Side-chain swaps in a minibinder against a protein tyrosine phosphatase

Our target is a protein tyrosine phosphatase from Oscillospiraceae.

Target sequence: MKKVLFVCTGNLCRSPMAEAIFNHMLKERGLPPAATSAGIAALEGEKASAHAITALKEIGIDLRHHRARELTPAILNDSDDVYVMTRSHYNSIENVLPEYLHKAHILGGGIDDPYGQNLRVYRACRDKIQSALREIIGGYLKP

Starting minibinder: SEKVEAGMTPAERRRHRELRLQAAQVLLAMDEEENREHPAPDGGKTPAMIHTERYIAKIKRLLAQ

Modelled complex:
């Protein structure tokens, strides 16, 4: 079973939304979850941002149980593909953990950070993530 | 991370913390460069930069023990 890791800065907004949406899309197709998420600078155990929880609730996805986790080599080893949200995330992995760069990709050409902004920005972020995930999920549907 | 570190030697724990610190420092440096090119309206740090700085401070405190 192919596994995917979504990575952002804090694991509070973009990567938790990507994880939850991807697993929801798999569940709709009768498949087990295959996505996890982490943050390069995650403060362990923090809840997803309130606006992220609200934005996902609007499309029937419950993000309330998400807890932030730090990106580690062990987490990277457990995943077949890694999707980061920005060039800066990609470059951080390139500089510090280059042995994992071969499996790293930028999701949808980049997803801007909604952190600290209003709910409308989070909804736009959610919609961009959904569109990007529709483009990649085909690679995780087949044996 | 706390569960993974609980099984490590002190040297392994320090090495893992150093890797995470380095990754966060690279990310902050890139965010600082972007902010210089496209400054925040109030002339201050972005929320993401403040968050990353708090993380770096936490890891530095752990390494200083």
């Amino acid at each position: 079973m192919k596994k995917v890791l979504f990575v952002c800065t804090g694991n509070l907004c973009r990567s938790p939304m990507a994880e939850a949406i991807f697993n929801h899309m798999l569940k709709e197709r009768g498949l087990p979850p295959a996505a996890t998420s982490a943050g390069i600078a995650a403060l362990e155990g923090e809840k997803a941002s309130a606006h992220a929880i609200t934005a996902l609730k609007e499309i029937g996805i419950d993000l309330r149980h998400h807890r932030a986790r730090e990106l580690t080599p062990a987490i990277l080893n457990d995943s077949d593909d890694v999707y980061v949200m920005t060039r800066s995330h990609y470059n951080s992995i390139e500089n510090v953990l280059p042995e994992y760069l071969h499996k790293a990709h930028i999701l949808g050409g980049g997803i801007d950070d909604p952190y600290g902004q209003n709910l409308r920005v989070y909804r736009a972020c959610r919609d961009k993530i959904q569109s990007a995930l529709r483009e990649i999920i085909g690679g995780y549907l087949k044996p | 991370s706390e569960k993974v570190e609980a099984g490590m030697t002190p040297a392994e724990r320090r090495r893992h913390r150093e890797l995470r610190l380095q990754a966060a420092q690279v990310l902050l440096a890139m965010d600082e460069e972007e902010n210089r090119e496209h400054p925040a309206p109030d002339g201050g740090k972005t929320p993401a930069m403040i968050h990353t700085e708090r993380y770096i401070a936490k890891i530095k405190r752990l390494l200083a023990q």

Every structure here is predicted, and every outcome comes from comparing computed interfaces, with nothing measured in the lab.

We begin with A24K, V26Y and L27D. Introduced together into the binder's first helix, they are a large setback for predicted binding. Originally, binder L27 nestles among target T9, I40, S88 and H89, binder V26 rests on target S92 and N95, and binder A24 grazes target I40 and A41. The variant cannot be placed reliably, so its contacts are unknown. Burying a charged aspartate is plausibly costly, but the other swaps may share the blame.

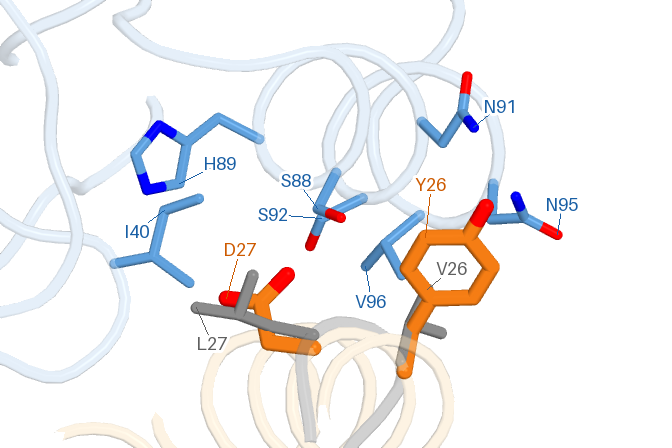
L27D and V26Y, laid onto the earlier pose near target I40, S88, H89, S92 and N95, with old side chains gray, new ones orange and target residues blue. These views use one predicted model apiece and draw its polar contacts as dashes; a bond that most other predictions lack is treated as absent in the text.

The S1Y, D31L and A48Y variant is predicted to bind far more weakly than the parent sequence, our best design so far and still the starting one. Binder S1, at the chain's tip, had hydrogen-bonded to target E44 and E70, while binder D31 and A48 only skimmed the surface. Again no trustworthy placement emerges, so lost polar contacts and added bulk are only suspects.

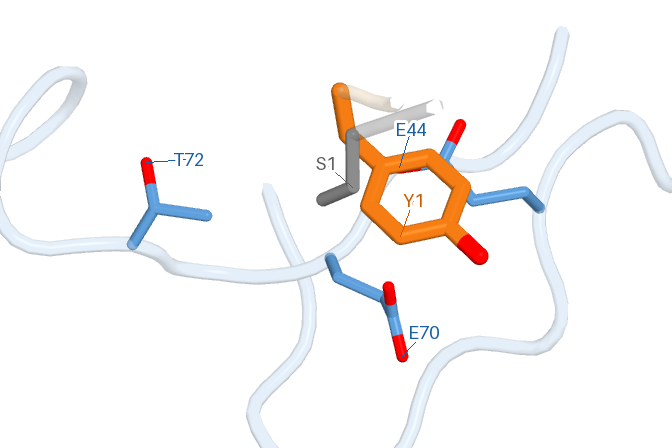
S1Y beside target E44, E70 and T72.

Relative to the parent sequence, D31V, H51N and R54H greatly weaken the modelled association. In the binder's second helix, asparagine keeps the hydrogen bond that H51 made to the backbone of target A41, but loses the ring's packing against target G10 and L43. Binder V31 gives up a light touch on target S88, and binder H54 merely brushes target L43. The lost packing may matter, though no swap is isolated.

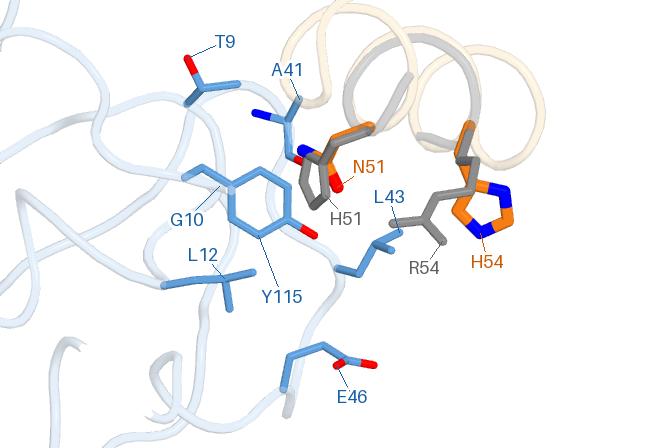
H51N and R54H near target G10, A41 and L43.

For L19V, predicted affinity is at parity. On the binder's first helix, leucine had glancing contact with target P73 and V96, and valine settles against target L97. This looks like an even trade of nonpolar contacts, and we keep leucine.

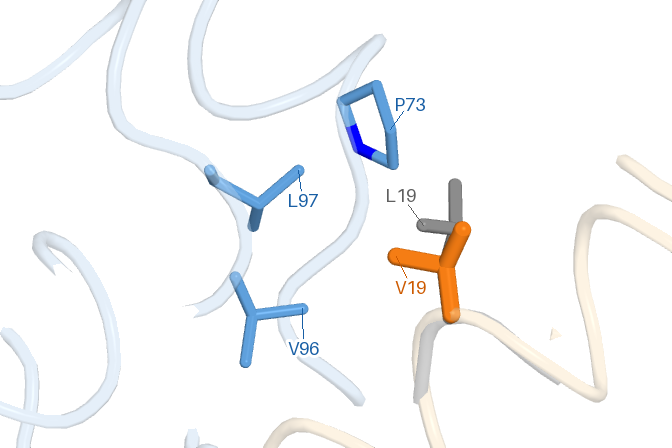
L19V with target P73, V96 and L97.

With A23L applied, binding is predicted to be enhanced. This first-helix position keeps its backbone hydrogen bond to target S92 and its contact with target V96, and now reaches target L97 too. Nearby, binder L19 gains packing against target P73, and binder V26 against target V96. Leucine probably fills hydrophobic space that alanine's lone methyl left open. This variant becomes the parent sequence.

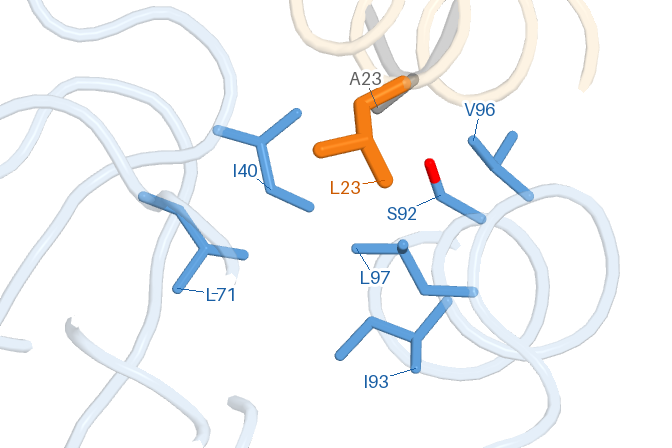
A23L among target I40, S92, V96 and L97.

Introduced into this binder, L27W is a major setback for computed binding. Tryptophan meets the same target residues as leucine did, T9, I40, S88 and H89, and adds a backbone hydrogen bond to target S92. But binder L23 shifts toward target I40, losing its own bond to target S92 and its contact with target L97, and binder D31 loses a hydrogen bond to target S88. The big ring seems to fit at its neighbours' expense, so leucine stays.

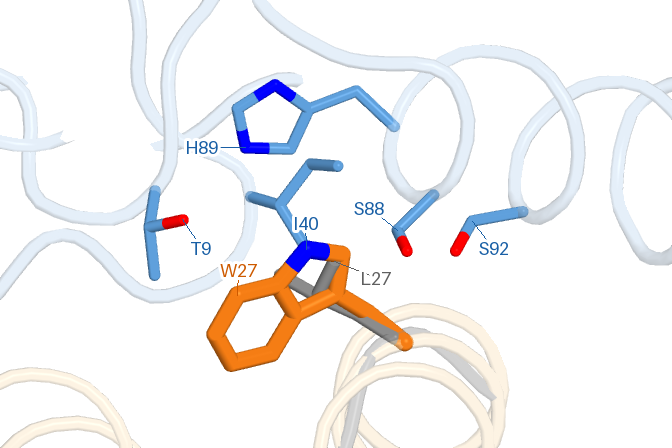
L27W among target T9, I40, S88, H89 and S92.

The E2P, M30S and K58R variant is a stronger predicted binder than the parent sequence. At binder position 30, methionine lay against target S88 and N91; serine keeps the first contact and hydrogen-bonds to the second, which plausibly suits this polar patch. On the second helix, arginine lies against target L43, which lysine hardly reached. Binder position 2 has no lasting contact either way, and binder P47, H51 and T52 each lose some packing. We cannot divide the credit, and all three swaps enter the parent sequence.

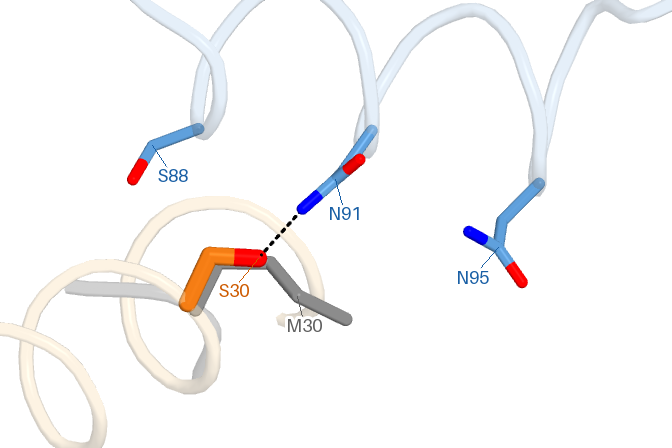
M30S beside target S88, N91 and N95.

Relative to that new parent sequence, V26N leaves the predicted association about the same. Like valine, asparagine touches target S92 and V96, but it replaces packing against target N95 with a hydrogen bond. This border between polar and nonpolar surface apparently accepts either chemistry. We keep valine.

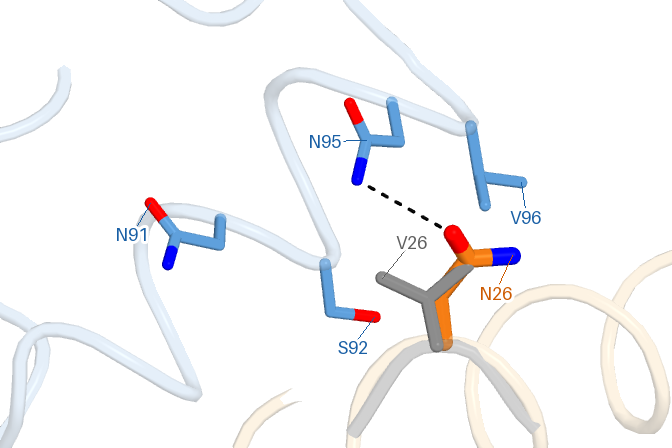
V26N with target S92, N95 and V96.

Now take L23A, S30M and R58K together: predicted affinity shows a large loss. These reversions leave only P2 distinguishing the binder from the start. Binder A23 no longer reaches target L97, binder M30 lacks the hydrogen bond to target N91, and binder K58 just grazes target L43. So the proline alone seems unable to sustain the earlier gains, and the parent sequence stands.

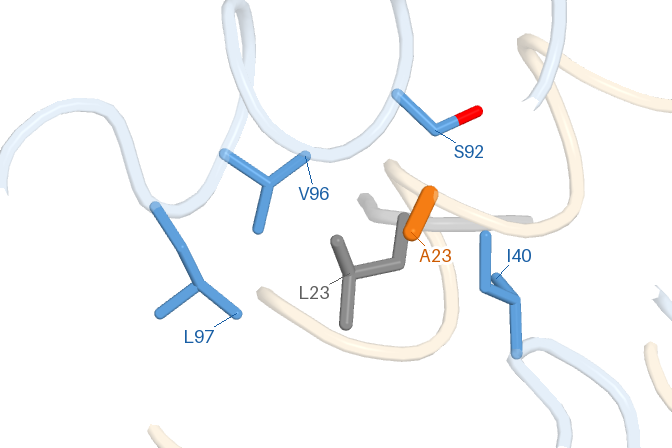
L23A near target I40, S92, V96 and L97.

With L23W, L27E and D31E applied, binding is expected to be sharply reduced. Binder W23 spreads over target I40, L71, V96 and L97, but loses the backbone bond to target S92. Binder E27 hydrogen-bonds to target T9 while abandoning target I40, S88 and H89, and binder E31 loses aspartate's bond to target S88. A charge in leucine's place is again a likely cost, although the swaps are entangled. None is kept.

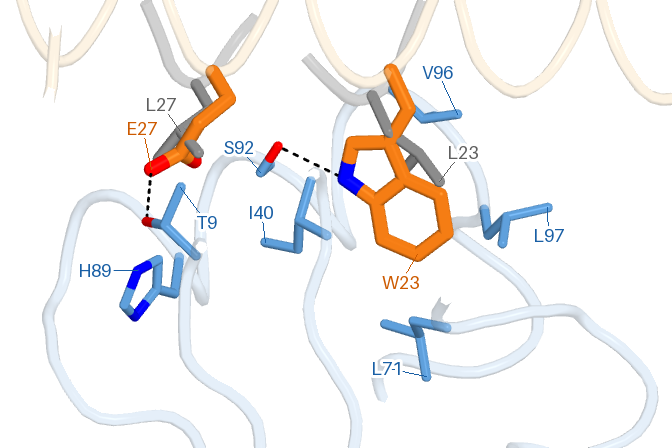
L23W and L27E with target T9, I40, L71, H89, V96 and L97.

Introduced on its own, R58K is a neutral change for predicted binding. Contact with target L43 fades to a light touch at no evident cost. Arginine stays, but it probably contributed little to the gain it arrived with, which points toward M30S without proving the case.

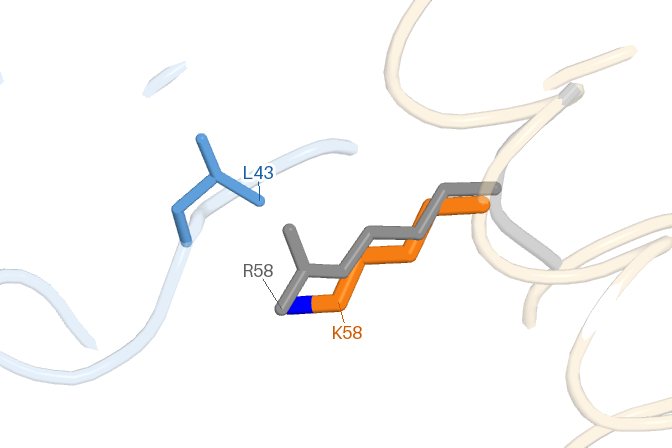
R58K beside target L43.

The V4I variant is essentially no different from the parent sequence in modelled binding. In the binder's opening loop, valine touches target E44, and isoleucine extends to target E70 as well. An extra carbon against charged side chains probably buys little, and valine remains.

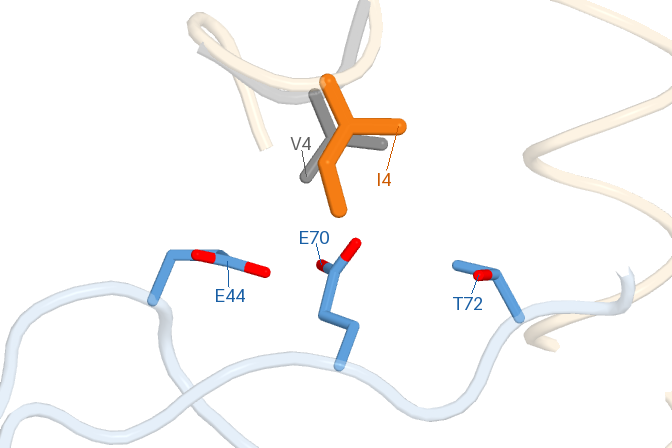
V4I near target E44, E70 and T72.

Relative to the parent sequence, L23M does not appreciably alter the computed association. Methionine preserves leucine's contacts and adds packing against target I40, S92 and I93. Why no gain? The contacts don't say, though pinning down a more flexible chain may offset the benefit. We continue with leucine.

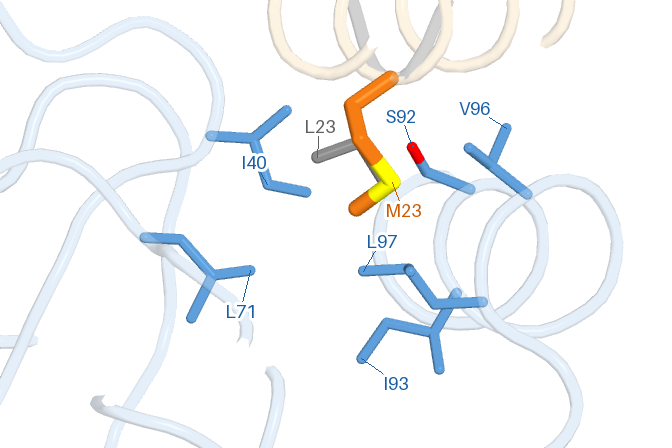
L23M among target I40, S92, I93, V96 and L97.

For A24G, predicted affinity comes out level. Alanine and glycine both sit at the very edge of contact with target I40, so this first-helix methyl seems to contribute little to the interface. Alanine is retained.

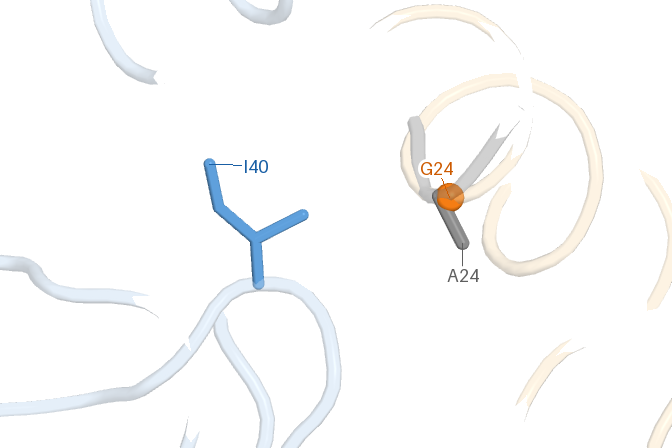
A24G beside target I40.

With R58Y applied, predicted binding is maintained. Tyrosine leans on target L43 as arginine did, and binder Y55 picks up contact with target A42. A positive charge appears unnecessary here, but the ring offers no clear advantage, so the parent sequence is unchanged.

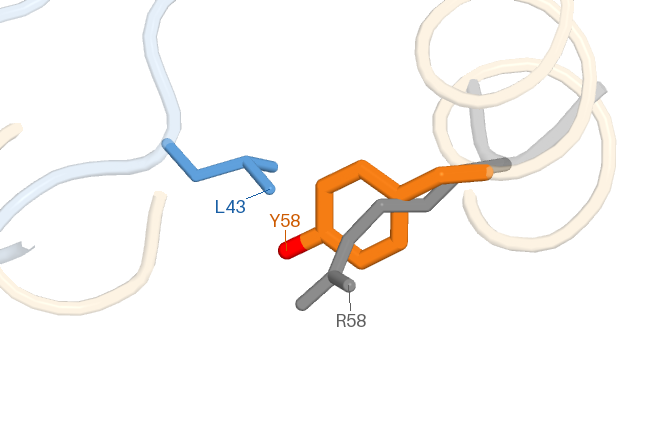
R58Y next to target L43.

Introduced together, S1Q, S30N and P47A are a setback for predicted binding, and we leave them behind. Binder Q1 loses serine's contact with target E44 and its backbone hydrogen bond to target E70. Binder N30 still touches target S88 and N91, but without serine's hydrogen bond to the latter. Binder A47, in the second helix, meets target Y115 just as proline did. The missing hydrogen bonds are the likeliest explanation.

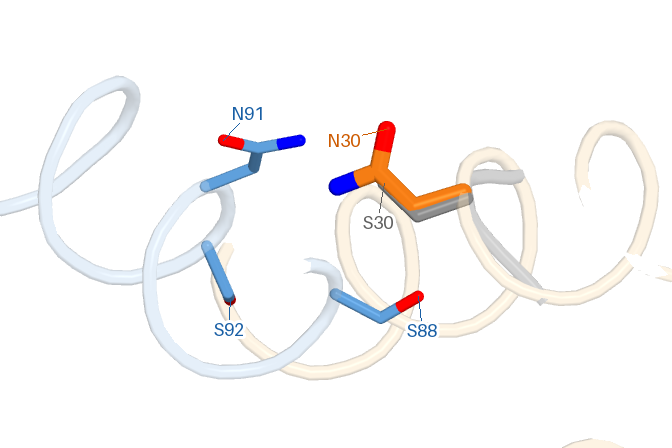
S30N with target S88, N91 and S92.

The Q22L, P47A and R58M variant is predicted to bind about as well as the parent sequence, and is not adopted. Each binder position keeps its partner: 22 with target V96, 47 with target Y115, and 58 with target L43. Since P47A is tolerated here, the preceding loss more probably came from S1Q, S30N or both.

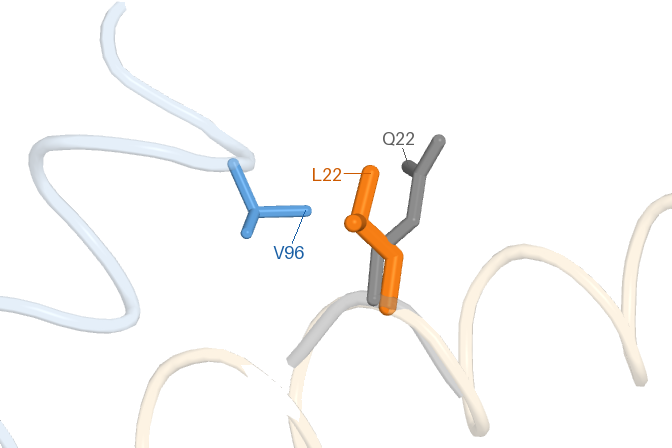
Q22L beside target V96.

Relative to the parent sequence, P47I leaves the modelled association much as it was. Isoleucine keeps proline's contact with target Y115 and adds target G116. More bulk against this target loop seems to earn nothing, so proline stays.

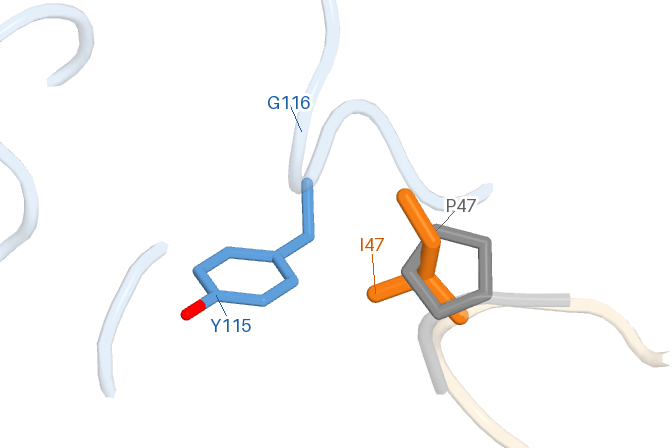
P47I with target Y115 and G116.

The best design overall therefore carries E2P, A23L, M30S and K58R. Its interface is modelled with confidence, and it is predicted to bind far better than the starting design.

Final sequence: SPKVEAGMTPAERRRHRELRLQLAQVLLASDEEENREHPAPDGGKTPAMIHTERYIARIKRLLAQ

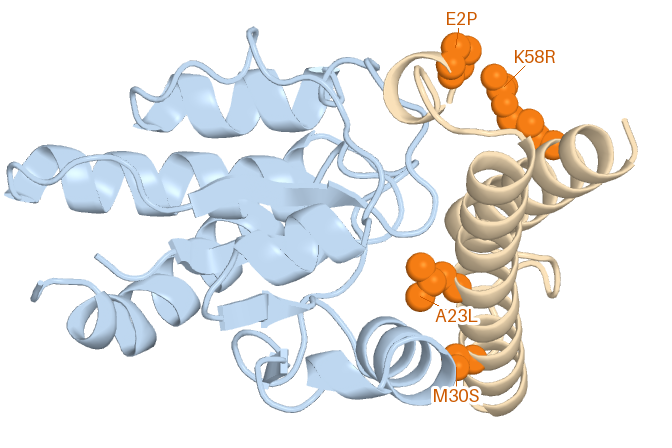
The whole final complex, with the target pale blue, the binder pale orange and the side chains changed from the start as orange spheres.

So what does this target want from a binder? The predictions favor medium-sized hydrophobic side chains at the heart of the first helix. At binder position 23, leucine reaches target V96 and L97, methinine's comparable length serves about equally, and alanine falls short. At binder position 27, they favor leucine among target T9, I40, S88 and H89. Tryptophan there fares far worse, as do both combinations that put an acid there.

Around that core, the favored design makes specific polar contacts: binder S30 with target N91, binder D31 with target S88, and binder S1, H16 and R20 with target E70, the arginine through a salt bridge. On the second helix, binder H51 bonds to the backbone of target A41, and binder Y55 covers target A41 and L43. These are sensible to preserve, bearing in mind that binder positions 1, 30, 31 and 51 change only in combinations, and 16, 20 and 55 are never varied.

Binder positions 4, 19, 22, 24, 26, 47 and 58 each accept at least one alternative with little predicted effect, sometimes despite added contacts. The predictions thus favor filling the hydrophobic patch with aliphatic side chains, keeping a small hydrogen-bonding residue at binder position 30, and avoiding oversized rings or acids in the core.